A minibinder for a bacterial cysteine methyltransferase

The starting design was a 69-residue minibinder with three helices, the first of which lay against the target, a bacterial cysteine methyltransferase. All structures and effects on binding described here were computed, and none was measured.

Target sequence: MSAAGKKRVQRIRDVVARIPLGKVASYGIVADLAGYPRHARFVGRALGESSDGRSVPWHRVINAQGRIAFPRDSECFAEQSQRLSSEGVTVVAGRIDMTEFSWQPSLDEMLWGPDPVAF

Starting binder sequence: SEDSDRRIRQYFFLMNFINYLRDRRRNGGAEDENGDGDYTPEEVAEMLERMARLLREDPEFRRMFRALL

A model of the two together, with the target as the first chain:
Amino acid sequence: MSAAGKKRVQRIRDVVARIPLGKVASYGIVADLAGYPRHARFVGRALGESSDGRSVPWHRVINAQGRIAFPRDSECFAEQSQRLSSEGVTVVAGRIDMTEFSWQPSLDEMLWGPDPVAF
Amino acid sequence: SEDSDRRIRQYFFLMNFINYLRDRRRNGGAEDENGDGDYTPEEVAEMLERMARLLREDPEFRRMFRALL
Repeated sequence: MSAAGKKRVQRIRDVVARIPLGKVASYGIVADLAGYPRHARFVGRALGESSDGRSVPWHRVINAQGRIAFPRDSECFAEQSQRLSSEGVTVVAGRIDMTEFSWQPSLDEMLWGPDPVAF
Repeated sequence: SEDSDRRIRQYFFLMNFINYLRDRRRNGGAEDENGDGDYTPEEVAEMLERMARLLREDPEFRRMFRALL
């Protein structure tokens, strides 16, 4: 993987790592915060890469519709549901109430996080 | 666990592969607006090698693969 690709993976993983326990963020929002607007696919790509041995809270990332992206009969769906439920996030038929559980980073976090928001 | 994390990474990898193929078909093989974020030929080769290894060696991955097709 190229040096640019490694940097992208690290930026995205850093954003995912900042999602608080009990909150969720969409793939699109994670991409936006990592400096890659309109490139939500980079988030799934980064979560599928071999890590440097560090775990990130991938279970806090959901699709824009507030749903778990894995097929409902998959082990991965069950694992994500279990991890979210253990953190107090209500999951009903794979759906999360984004009004209640969506992560809204503070302005300071957006400005002083791993990569500042581009103006 | 590490076994759970490994399976999650494999699922994301599989979804990425499927989405890459769907995007290529929808776009007629064209790059996105500025070419940013496309896989290089070398990255595609690495994806294909990883896919082939997992299909040969991992029955659980094969099940996931069939479920997404």

Along binder helix 1, I8, Y11, F12 and M15 covered a largely hydrophobic patch formed by target Y27, L47, W58, A69, F70, P71 and C76. Binder D5 and R7 made salt bridges with target R83 and E75, respectively. The loop after this helix reached target R41 and R45, while helix 2 hydrogen-bonded to the backbone of target G48 and helix 3 rested on target P71.

The first trial substituted E to H at position 43, in binder helix 2, where the glutamate had no steady contact with the target. Predicted affinity fell, and the starting design was kept. The variant could not be placed on the target with confidence, so contacts do not explain the result, though giving up a negative charge near an arginine-rich site may have been unfavorable.

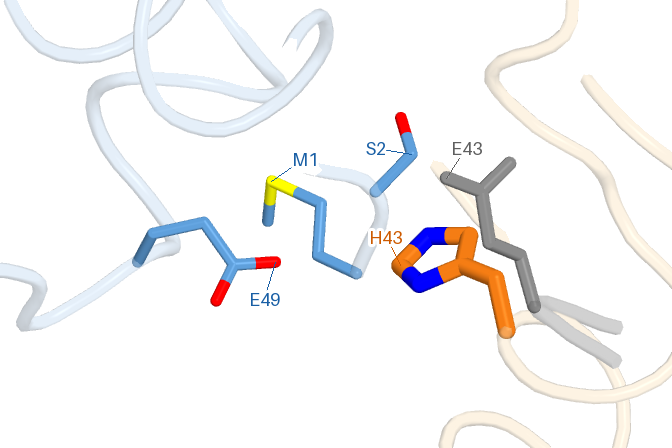
E to H at position 43, with the old side chain in gray, the new one in orange, and target M1, S2 and E49 in blue. Dashes in these pictures mark polar contacts in a single prediction; the text counts only contacts that most of the models share.

Trial 2 combined S to R at position 4 with F to L at position 12, both in helix 1. The serine had grazed target E79 and R83, while the phenylalanine had nestled among target Y27, L47, W58 and F70. The pair was predicted to impair binding and was dropped. No reliable bound arrangement emerged. Leucine may have filled the aromatic pocket less well, but its effect cannot be separated from that of the arginine.

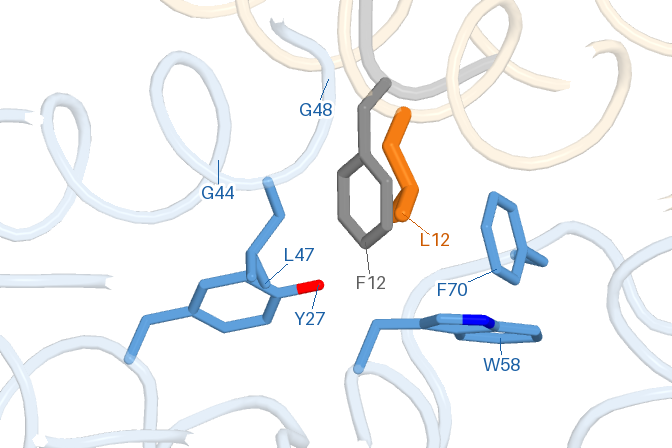
F to L at position 12, with target Y27, G44, L47, G48, W58 and F70.

In trial 3, the substitution was N to A at position 16, where helix 1 lay against target R45. The modelled interaction got stronger, and this became the best design so far. Alanine kept the same partner. It favors a helix more than asparagine does, and its methyl group may have suited a close approach better than a polar amide.

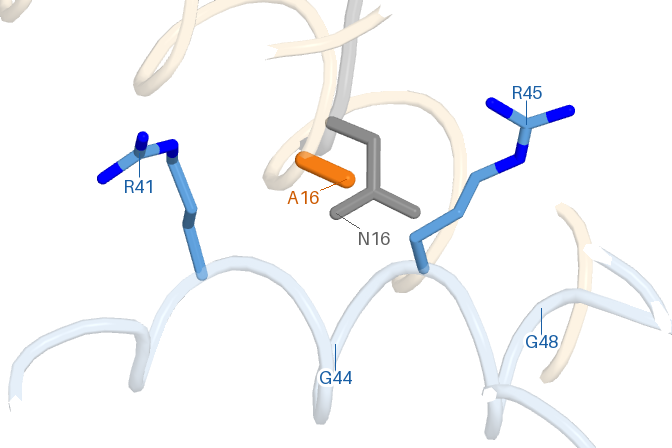
N to A at position 16, with target R41, G44, R45 and G48.

Trial 4 paired S to L at position 4 with Y to F at position 39, in the loop. In the best design so far, the serine had no stable partner and the tyrosine leaned on target F42. Predicted affinity rose, and both substitutions were carried forward. The leucine lay against target E75, C76 and E79, and the phenylalanine sat among target R8, R41, F42 and R45. Binder M15, A16 and Y20 gained contacts with target A69, G44 and R41, respectively, while binder R50 lost a salt bridge to target E49. Broader nonpolar packing probably helped, since even charged side chains offer carbon-rich stems, but neither substitution can be credited alone.

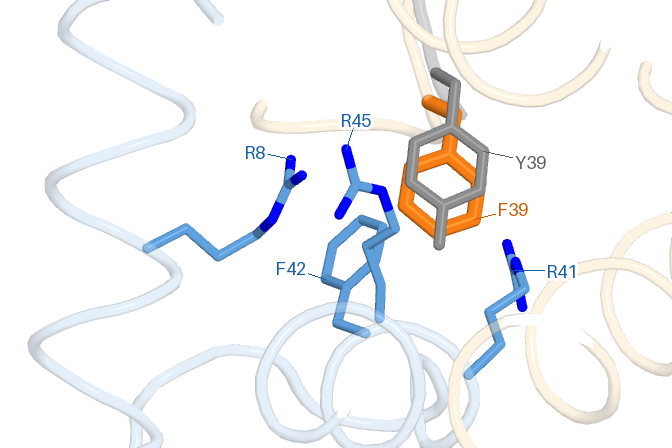
Y to F at position 39, with target R8, R41, F42 and R45.

Next came D to E at position 38, a loop residue that formed a salt bridge with target R41. The predicted effect was negative, so aspartate stayed. Glutamate preserved the bridge, but binder F12 lost contact with target G44. The extra methylene may have required a small shift of the binder to keep the charges paired.

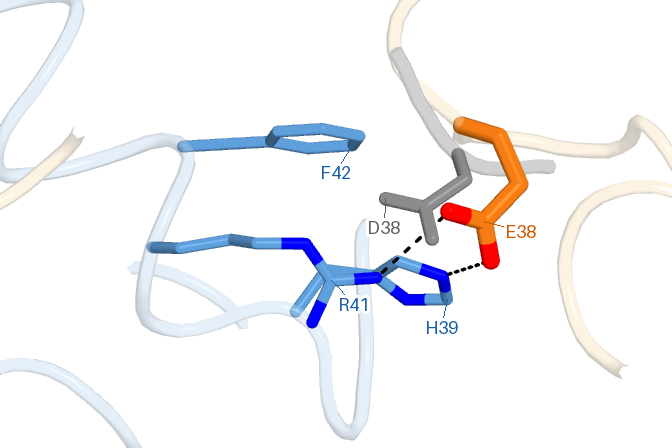
D to E at position 38, with target H39, R41 and F42.

Trial 6 substituted R to K at position 63, in helix 3, where the arginine only brushed target D73. Predicted affinity was essentially unchanged, and the substitution was not adopted. Lysine found no lasting partner, suggesting that the original contact had contributed little.

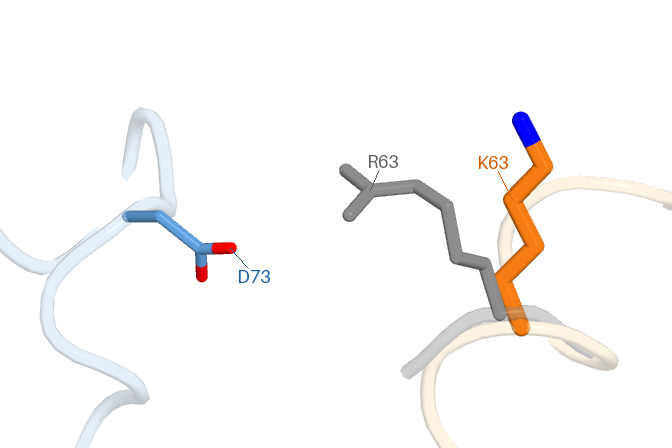
R to K at position 63, with target D73.

Trial 7 tested E to K at position 43. In the best design so far, this glutamate formed a salt bridge with target R8. Predicted affinity fell sharply, and the glutamate was retained. Lysine made only glancing contact with target M1, and the interface rearranged. Binder Y20 and D38 let go of target R41, and binder G37 lost its backbone hydrogen bond to target H39. New contacts from binder D36, E60 and R63 to target R8, E75 and D73, respectively, did not compensate. Together with the histidine result, this suggests that a negative charge suited the position.

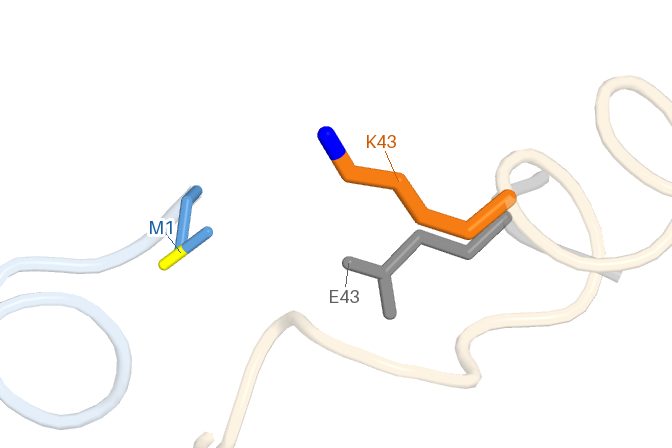
E to K at position 43, with the old binder laid onto the new pose and target M1 drawn.

The eighth trial made A to G at position 67, near the end of helix 3, where alanine lightly touched target P71. The substitution was predicted to be tolerated, with no clear gain, and alanine stayed. Glycine had no consistent contact, so the methyl group seems to have mattered little in this design.

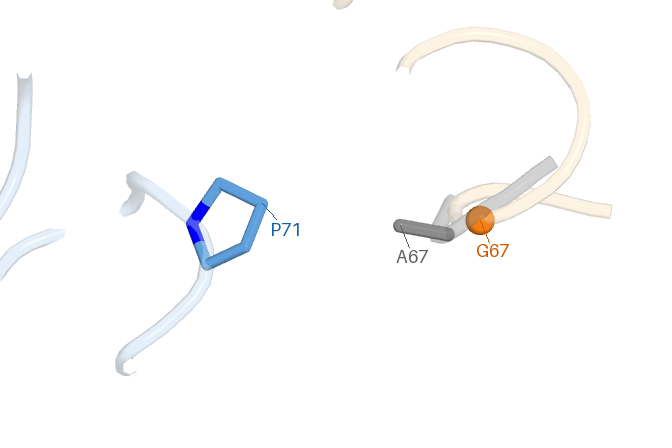
A to G at position 67, with target P71.

In trial 9, M to F at position 47 replaced a helix 2 residue that rested on target R45. The modelled interaction was about as strong as before, and methionine was kept. Phenylalanine met the same arginine, which suggests that either nonpolar side chain could cover it.

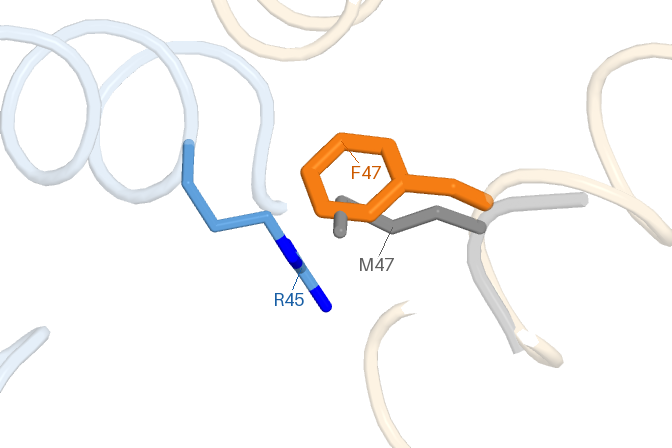
M to F at position 47, with target R45.

Trial 10 introduced N to I at position 34, a loop site with no regular target partner. The predicted effect was neutral, leaving the best design so far unchanged. Isoleucine did not engage the target either, which probably explains why the change in polarity made so little difference.

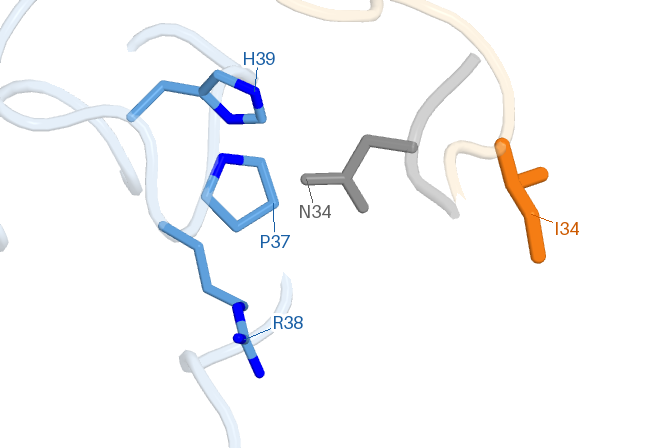
N to I at position 34, with target P37, R38 and H39.

Trial 11 combined I to W at position 8, in helix 1, with D to W at position 36, in the loop. The isoleucine had fitted against target W58 and C76, and the aspartate had skimmed target Y36. The pair was predicted to be severely damaging and was discarded. The binder no longer had a trustworthy placement. A bulky indole may have overcrowded the space beside target W58, although the loop substitution, which also removed a negative charge, could have been responsible.

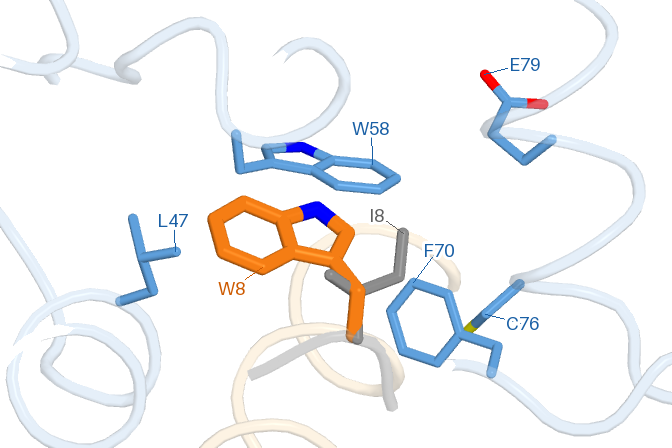
I to W at position 8, with target L47, W58, F70, C76 and E79.

The next substitution was F to L at position 39, where the ring sat among target R8, R41, F42 and R45. The modelled interaction got weaker, so phenylalanine remained. Leucine scarcely reached target R8. Binder E43 gained a hydrogen bond to target S2, but binder Y20 and G37 lost their contacts with target R41 and H39. A flat aromatic face, able to lie against both arginines and another ring, probably suited this site better than a branched aliphatic group.

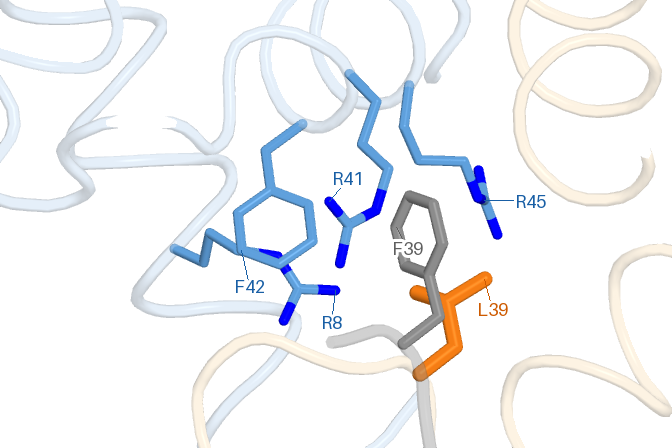
F to L at position 39, with target R8, R41, F42 and R45.

Trial 13 changed neighbors in helix 1, F to W at position 12 and F to Y at position 13. The first had been seated against target Y27, G44, L47, W58 and F70, while the second had only grazed target G44, R45 and G48. Predicted affinity fell steeply, and neither was kept. Tryptophan reached target V61 but lost target G44, and tyrosine pressed against target R45 and G48, hydrogen-bonding to the arginine. Binder M64 replaced binder Y11 against target P71. The larger side chains may have disturbed the seating of the helix despite their new contacts, though the blame cannot be divided between them.

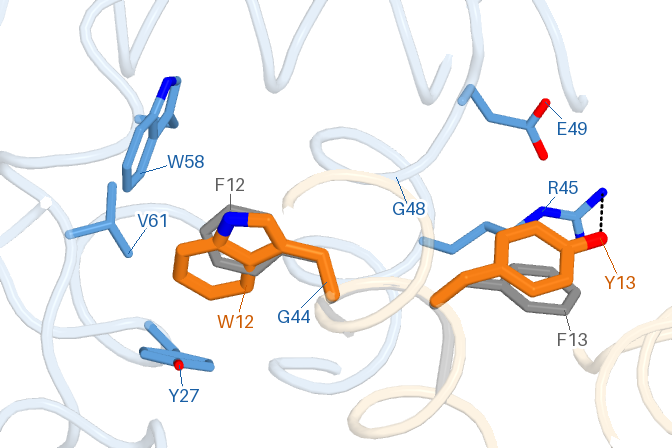
F to W at position 12 and F to Y at position 13, with target Y27, G44, R45, G48, E49, W58 and V61.

Trial 14 made F to S at position 13 alone, removing the ring that skirted target G44, R45 and G48. This was predicted to impair binding and was set aside. Serine retained a faint contact with target G48. The loop gained polar contacts with target R8, R41 and R45, but binder Y11, M15 and Y20 came away from target P71, A69 and R41. The phenylalanine may have helped position helix 1 despite touching little of the target itself.

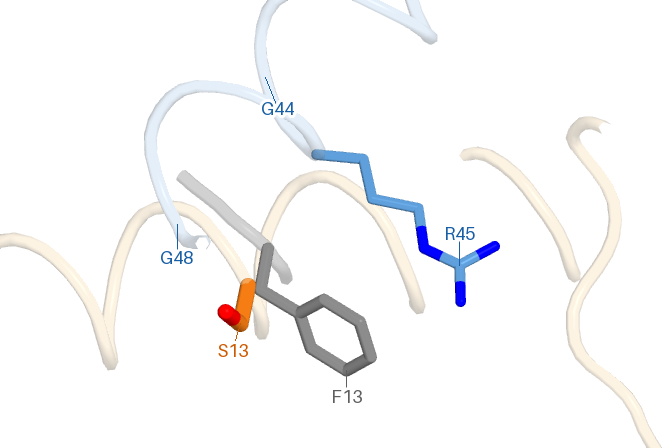
F to S at position 13, with target G44, R45 and G48.

In trial 15, the substitution was G to R at position 37, a loop residue linked to target H39 by a backbone hydrogen bond. The predicted effect was positive, making this the best design so far. The arginine lacked that bond and only brushed target H39 and F42, so the contacts do not explain the gain. One possibility is that replacing glycine made the loop less flexible.

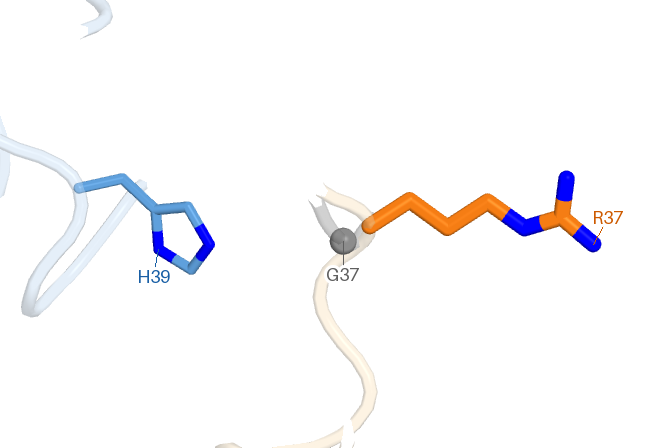
G to R at position 37, with target H39.

Trial 16 tested D to E at position 38 beside the new arginine, with the aspartate still bridged to target R41. Predicted affinity fell, and aspartate was kept. Glutamate held the salt bridge, and binder R37 gained a backbone hydrogen bond to target H39, so no lost contact accounts for the result. The same outcome in two backgrounds suggests that side-chain length mattered here.

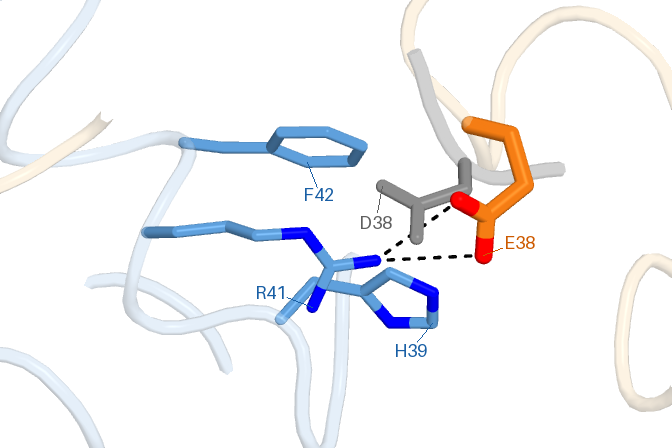
D to E at position 38, with target H39, R41 and F42.

Trial 17 joined F to D at position 12 with R to L at position 37. The phenylalanine had occupied the pocket of target Y27, G44, L47, W58 and F70, and the arginine had lightly touched target H39 and F42. The modelled interaction got much weaker, and both substitutions were dropped. Aspartate hydrogen-bonded to target Y27 and still met target G44 and L47, but no longer reached target W58 or F70. Leucine had no steady partner, and binder M15 lost target A69. Placing a charge in a hydrophobic pocket is the likelier cause, although this trial did not isolate it.

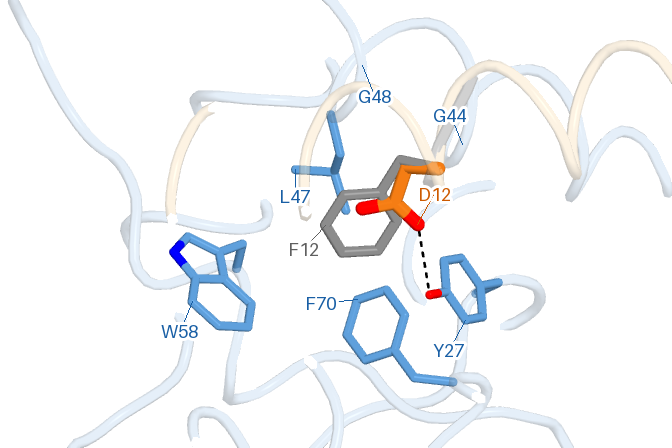
F to D at position 12, with target Y27, G44, L47, G48, W58 and F70.

Trial 18 substituted Y to G at position 11, in helix 1, where the tyrosine lay on target F70 and P71. The substitution was predicted to be advantageous and was carried forward. Glycine hardly touched target F70, but binder M64 and A67 now settled on target P71, and binder N19 met target R41. Although glycine usually destabilizes a helix, removing the large ring may have let helix 3 approach the target more closely.

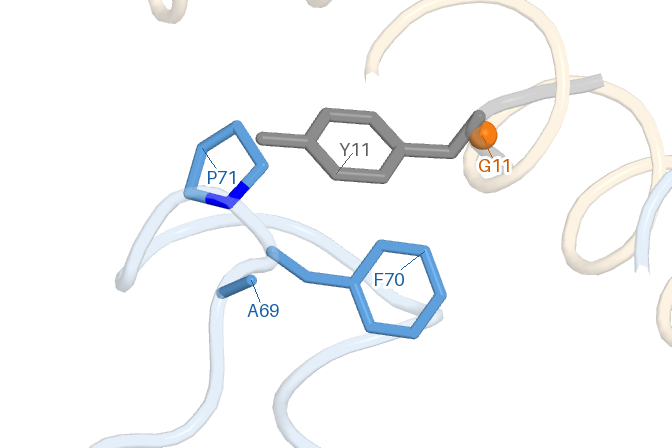
Y to G at position 11, with target A69, F70 and P71.

That trial produced the best design overall, with predicted binding far stronger than at the start. It carried S to L at position 4, Y to G at position 11, N to A at position 16, G to R at position 37 and Y to F at position 39.

Final binder sequence: SEDLDRRIRQGFFLMAFINYLRDRRRNGGAEDENGDRDFTPEEVAEMLERMARLLREDPEFRRMFRALL

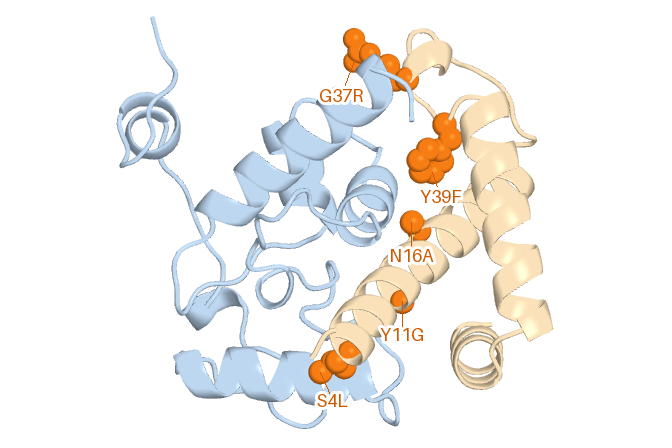
The whole final complex, with the target in pale blue, the binder in pale orange and the side chains that differ from the start as orange spheres.

For this target, the predictions favor a helix with a closely fitted hydrophobic face: binder F12 in the pocket of target Y27, L47, W58 and F70, flanked by binder I8 and M15. They favor small residues at binder positions 11 and 16, and a retained phenylalanine at position 13. Binder L4 extended this face, though its benefit was never tested alone. Against the target's basic patch of R8, R41 and R45, they favor an aromatic ring at binder position 39, the shorter acid at 38 and a negative charge at 43, with binder D23 adding a salt bridge to target R41. Arginine was preferred to glycine at binder position 37 for unclear reasons, while positions 34, 47, 63 and 67 tolerated the substitutions tried.

The predictions argue against replacing the binder's acid at position 43 with histidine or lysine, lengthening the acid at 38, or removing the rings at 13 and 39. They also caution against tryptophan at position 8 and against smaller, larger or charged replacements at position 12, although each of those came with a second substitution. Overall, they favor side chains that fit the available space over those that simply add bulk or hydrogen bonds.